Scientist: The target is an Actinomycetota protein containing the ligand-binding domain of an AsnC/Lrp transcription regulator. Where does our 67-residue minibinder sit on it?

Target sequence: MLTAFVLISADVHSIPETAQAVADIDGVTEVYSCAGDVDVIAKIRVRDHDAIAEVVTNRINRLQGVTHTTTHIAFRSYASKETEAGFSVGE

Starting binder: SRFKRALRLYHELIEFFEERIPEDEWYLDLTIYDYKDGSDPEIEYEFYIKEKHRKILEKAIEKVLNN

The predicted pose of the binder on its target:
């Protein structure tokens, strides 16, 4: 499984609609609307690099409210050594 | 497409280095800037590999050039 994060700039009047449309895309697991320079951040989990390109190029970038995207491929994931026995509040 | 080729190359390089270099002695980042204006996406690589692994880097470059 590959993980990528897509930073999405969207037309300010369509951010809620854009975020929801992104969340409905197969392969997108989490979507957050954000304050600041980036409007929406999407987490993608898919089987291969062709699927990442499909999600970004043919789905996200085709949304009318999207003006541009920046895609970061997750290099490595880290988890707390206590994740199986512990918990983190708010995380 | 340039997006697809960049991702494929990134994946191949990651697998090559993971098999050969300790995880804390290298990284490879891929950032793709994609604009909704018909222009080609911009592809940006940033990497670090400890100097002692220079021969492994040279093999990776050779693999890329032959594929």
């Amino acid at each position: 499984m590959l993980t990528a994060f897509v930073l999405i700039s969207a037309d300010v009047h369509s951010i809620p609609e854009t975020a929801q449309a992104v969340a409905d895309i197969d392969g997108v697991t989490e979507v957050y609307s954000c304050a600041g320079d980036v409007d929406v951040i999407a987490k993608i989990r898919v089987r291969d690099h062709d699927a990442i390109a499909e999600v970004v190029t043919n789905r996200i970038n085709r949304l009318q409210g999207v003006t541009h995207t920046t895609t970061h491929i997750a290099f490595r994931s880290y988890a707390s050594k206590e994740t199986e026995a512990g918990f983190s509040v708010g995380e | 497409s340039r997006f697809k080729r960049a991702l494929r190359l990134y994946h191949e390089l990651i697998e090559f280095f993971e098999e050969r270099i300790p995880e804390d002695e290298w990284y490879l980042d891929l950032t793709i800037y994609d604009y909704k204006d018909g222009s080609d996406p911009e592809i940006e690589y940033e990497f670090y590999i400890k100097e002692k692994h220079r021969k492994i880097l040279e093999k990776a470059i050779e693999k890329v050039l032959n594929n």

Colleague: The binder's first helix lies against a target helix bearing H49, I52, A53 and V56. Its first strand pairs with the target strand from T67 to I73 and reaches F75 in the loop beyond. All structures and binding outcomes here are computed rather than measured. Each step is compared with the template, meaning the best design so far.

Scientist: Binder R8 hydrogen-bonds to target H49 and forms a salt bridge with target D50. What does the replacement R8K do?

Colleague: Predicted binding is unchanged, so the template keeps arginine. Lysine makes no lasting contact with the target, which suggests those polar links contribute little.

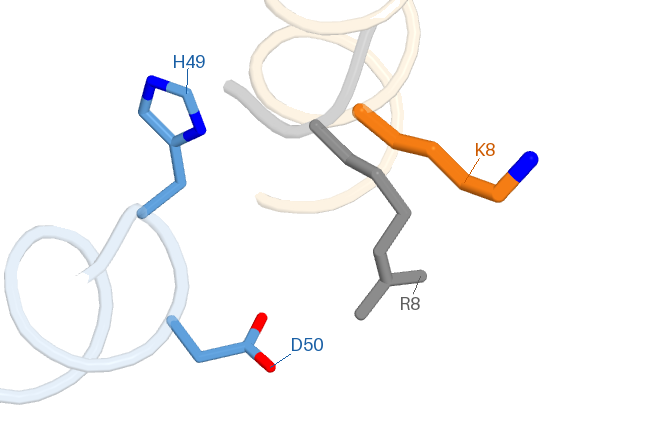
R8K beside target H49 and D50, with the old side chain gray, the new one orange and target residues blue. These views use one predicted model apiece and draw its polar contacts as dashes; only those that persist from model to model count as bonds in the text.

Scientist: And D40E, in a binder loop where aspartate has no consistent target contact?

Colleague: The variant is expected to bind about as well, and D40 stays. Glutamate also finds no partner, although binder K36 now rests against target T67.

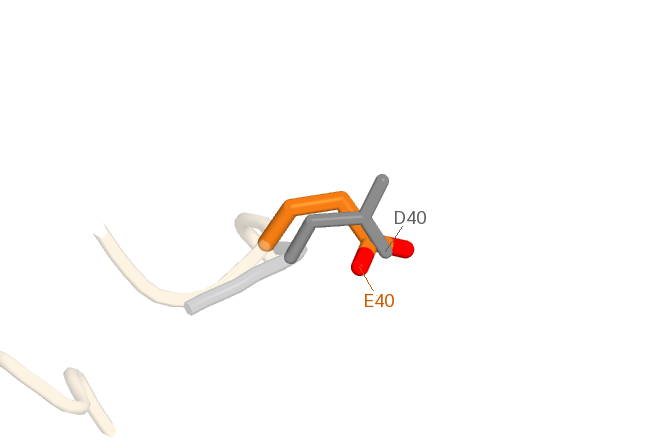
D40E, with no target residue near enough to be drawn.

Scientist: In the binder's first strand, Y27 only grazes target F75. What about Y27E?

Colleague: This is expected to be a much stronger binder, and it becomes the template. E27 packs against F75 and binder K36 against target T67, while binder E23 loses its salt bridge to target R76. Glutamate's methylene groups may meet the ring while its charge stays in water, but the contacts hardly explain so large a gain.

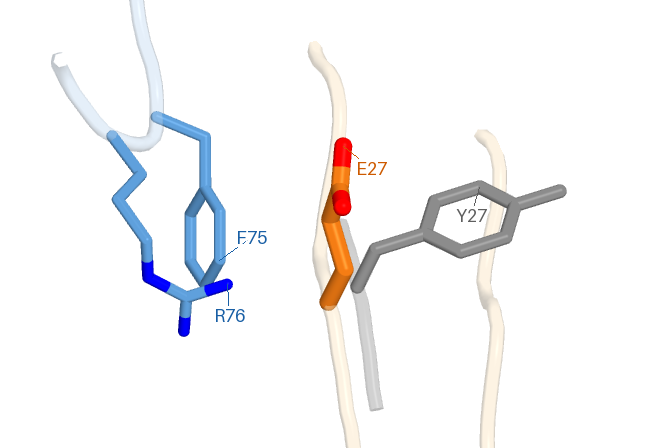
Y27E near target F75 and R76.

Scientist: Suppose we combine K4H and Y33R. Binder K4, in the helix, touches target A53, and binder Y33, in the strand, lies against target T70.

Colleague: Predicted binding is about the same, and neither is kept. Each new side chain touches the same partner as before, so these positions seem tolerant.

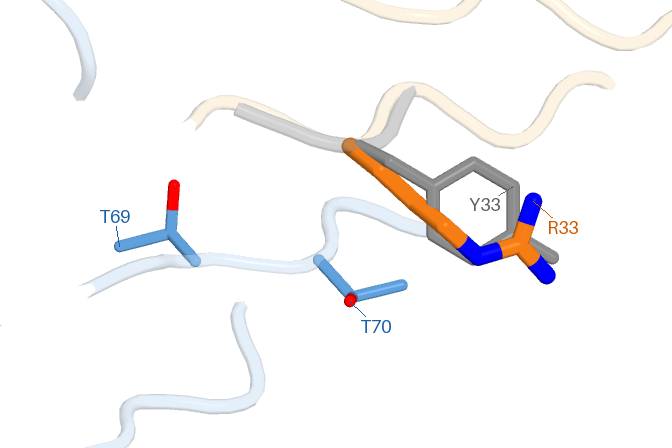
Y33R alongside target T69 and T70.

Scientist: Binder E27 now sits against target F75. How does E27L fare?

Colleague: Predicted binding is reduced, so glutamate remains. Leucine still meets F75, which implies that touching the ring is not enough and that charge or polarity matters here.

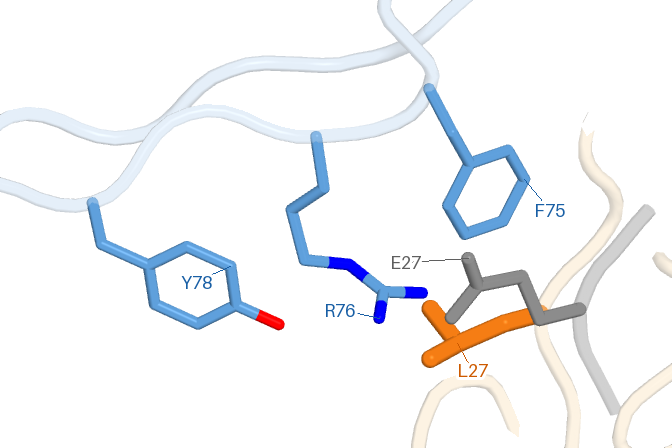
E27L with target F75, R76 and Y78.

Scientist: T31, in the binder strand, leans on target H72 and hydrogen-bonds to it. What happens with T31G?

Colleague: We expect a weaker binder, and T31 stays. Glycine only brushes target T71 and H72. Removing the side chain costs the hydrogen bond and packing, and glycine's flexibility may also loosen the strand.

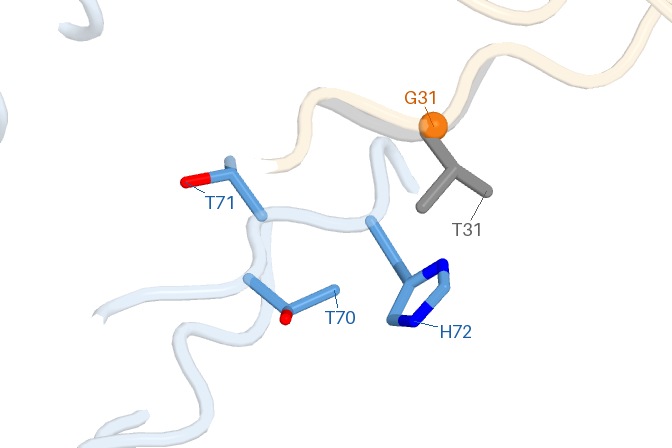
T31G opposite target T70, T71 and H72.

Scientist: On the binder helix, H11 contacts target H49. What does H11Q change?

Colleague: Predicted binding holds level, so histidine is retained. Glutamine keeps the contact and adds a hydrogen bond to H49, which may merely replace one made with water.

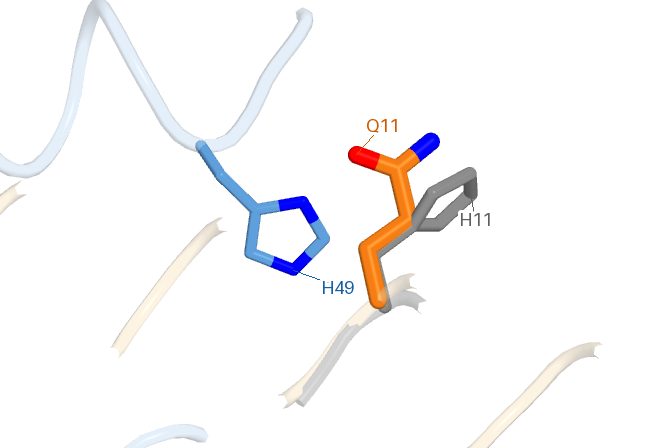
H11Q next to target H49.

Scientist: Back at binder Y33, whose ring rests on target T70, what about Y33D?

Colleague: That step leaves predicted binding essentially unchanged, and the template keeps tyrosine. Aspartate still touches T70 and hydrogen-bonds to both it and target H68. The cost of stripping water from its charge may cancel the benefit.

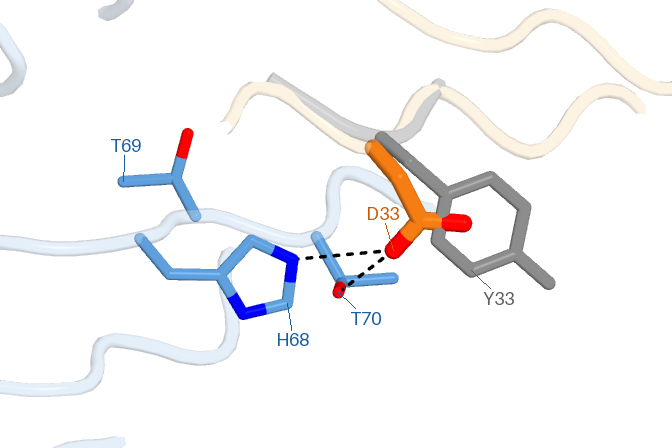
Y33D with target H68, T69 and T70.

Scientist: Y10, in the binder helix, packs against target I73. How does Y10F compare?

Colleague: It is expected to be a much weaker binder and is set aside. Phenylalanine still reaches I73. The only chemical difference is the hydroxyl, so that group presumably matters, though the contacts do not show why.

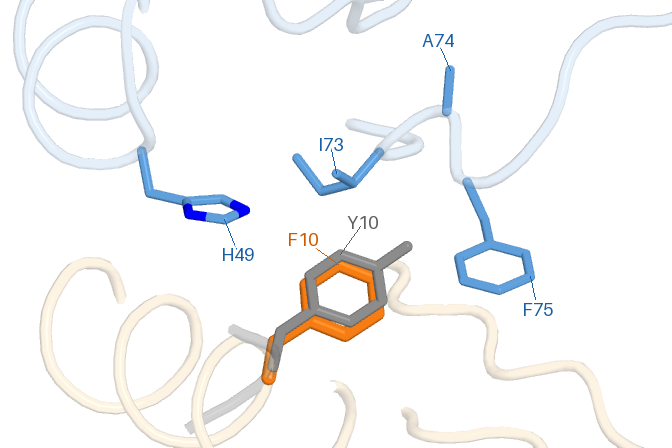
Y10F among target H49, I73, A74 and F75.

Scientist: What if Y10F comes with L28K? Binder Y10 meets target I73, while L28, in the binder strand, just skims target F75.

Colleague: Predicted binding is greatly reduced, and neither is carried forward. The binder cannot be placed reliably on the target, so its contacts are unknown. Y10F is already damaging alone, which leaves the role of L28K unclear.

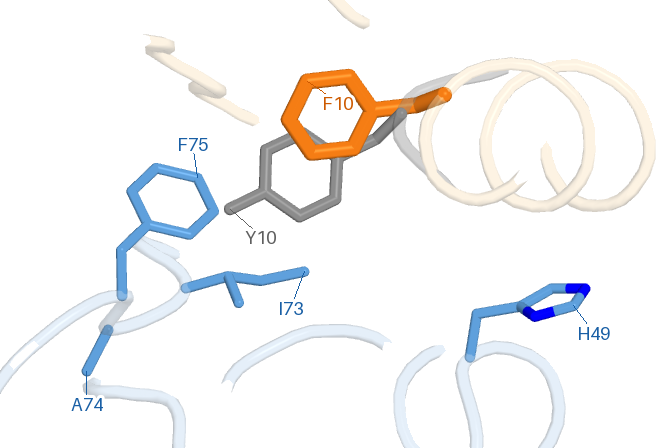
Y10F, from the pairing with L28K, near target H49, I73, A74 and F75.

Scientist: Returning to binder E27 and its contact with target F75, what does E27V give?

Colleague: A weaker binder is predicted, so E27 stays. Valine maintains the F75 contact, but binder F3 loses touch with target T57. Glutamate ranks above tyrosine, leucine and valine, consistent with a preference for a charged or strongly polar side chain.

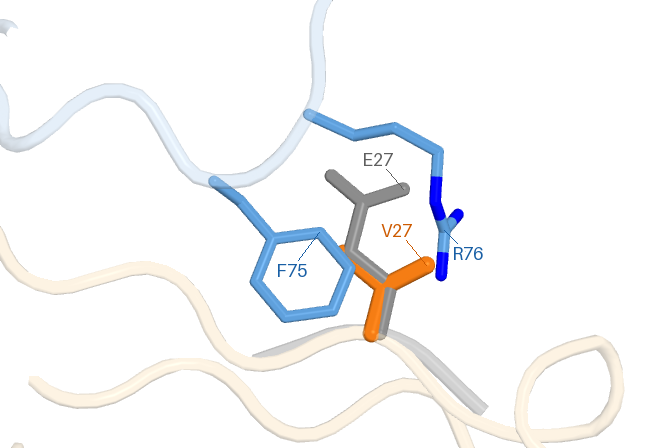
E27V beside target F75 and R76.

Scientist: Consider F3W with L28V. F3, on the binder helix, nestles among target I52, A53, V56, T57 and T71, and binder L28 scarcely reaches target F75.

Colleague: Predicted binding is improved, and both enter the template. W3 contacts the same residues, and V28 settles against F75. Binder K4, H11 and I14 lose their contacts with target A53, H49 and F75, respectively. The larger ring may cover its largely nonpolar patch better, and valine suits strands, but neither replacement can be credited separately.

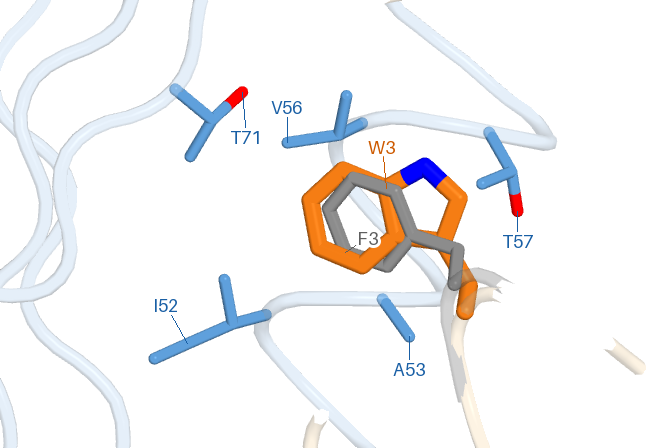
F3W against target I52, A53, V56, T57 and T71.

Scientist: In the loop after the binder strand, K36 touches target T67 and shares a backbone hydrogen bond with it. What about K36L?

Colleague: This variant is expected to be a stronger binder and takes over as the template. The backbone bond goes, but leucine packs against target N61, V66, T67 and H68. That broader fit by a branched, nonpolar side chain probably outweighs the loss.

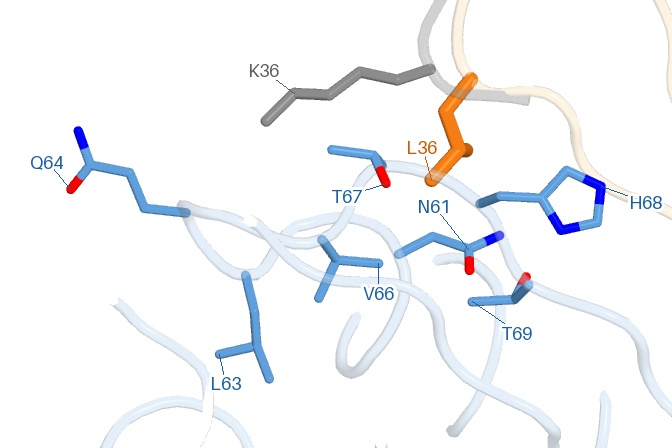
K36L with nearby target residues including N61, V66, T67 and H68.

Scientist: In this template, binder Y10 lies against target H49 as well as I73. What follows from Y10I?

Colleague: Predicted binding is sharply reduced, so tyrosine stays. Isoleucine has no stable target contact, probably because it is too short. New contacts elsewhere, including a salt bridge from binder E23 to target R76, do not compensate.

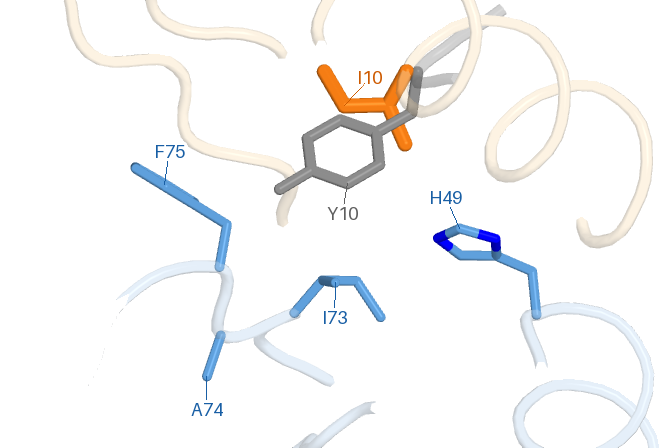
Y10I with target H49, I73, A74 and F75.

Scientist: How about D29V plus D34Y in the binder strand? D29 grazes target F75, while D34 hydrogen-bonds to target N61 and pairs with the backbone of target T69.

Colleague: Together they are expected to make a much weaker binder, and both aspartates remain. No reliable binding arrangement emerges. Tyrosine might crowd the space beside N61, or losing either charge might matter, but this step cannot separate the two replacements.

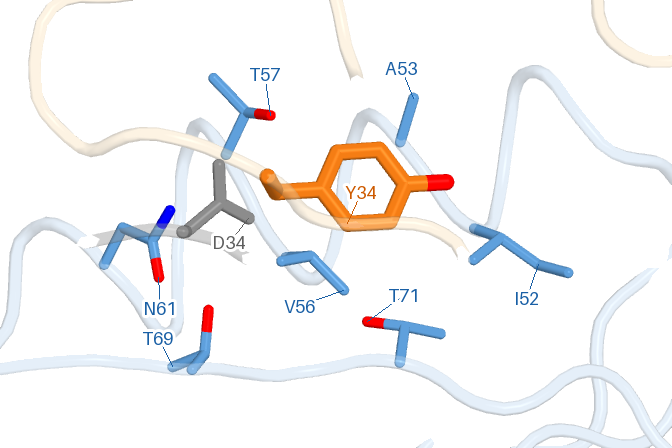
D34Y with surrounding target residues including V56, T57, N61 and T69.

Scientist: Binder L36 fits against target N61, V66, T67 and H68. What does L36R do?

Colleague: Predicted binding is reduced, and leucine stays. Arginine hydrogen-bonds to the backbone of target Q64 and V66 and restores the backbone pairing with T67. However, it packs only against T67, and binder Y35 loses contact with target H68. As with lysine, polar bonds seem worth less here than leucine's packing.

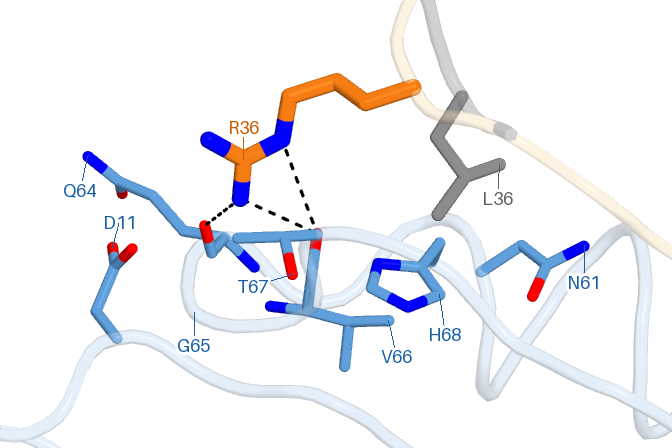
L36R near target residues including N61, Q64, V66, T67 and H68.

Scientist: Which design ranks best overall?

Colleague: The one carrying F3W, Y27E, L28V and K36L. It is expected to be a much stronger binder than the start, and its interface is predicted with confidence.

Best design: SRWKRALRLYHELIEFFEERIPEDEWEVDLTIYDYLDGSDPEIEYEFYIKEKHRKILEKAIEKVLNN

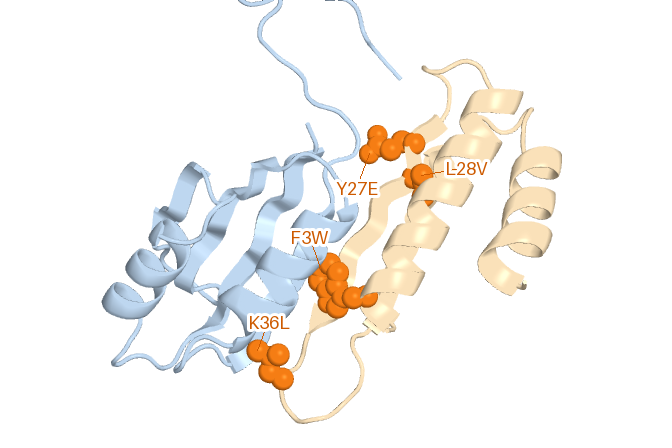
The whole final complex, with the target pale blue, the binder pale orange and side chains that differ from the start as orange spheres.

Scientist: So what does this target want from a binder?

Colleague: The predictions favor a strand that extends the target's sheet, with binder L30, I32 and D34 pairing through the backbone with target I73, T71 and T69. Along that strand, they favor threonine at 31 against target H72 and glutamate at 27 beside target F75, which binder W26 also touches.

On the binder helix, they favor tyrosine at 10 and a large aromatic at 3, with L7 packing between them. Tryptophan at 3 is supported only together with valine at 28. In the binder loop, position 36 does best with nonpolar leucine. Binder positions 4, 8, 11, 33 and 40 tolerate the replacements tried, and extra hydrogen bonds at 11 or 33 bring no predicted gain.

In the binder, the predictions argue against phenylalanine or isoleucine at 10, hydrophobic side chains at 27, glycine at 31, long positive side chains at 36, and combining D29V with D34Y.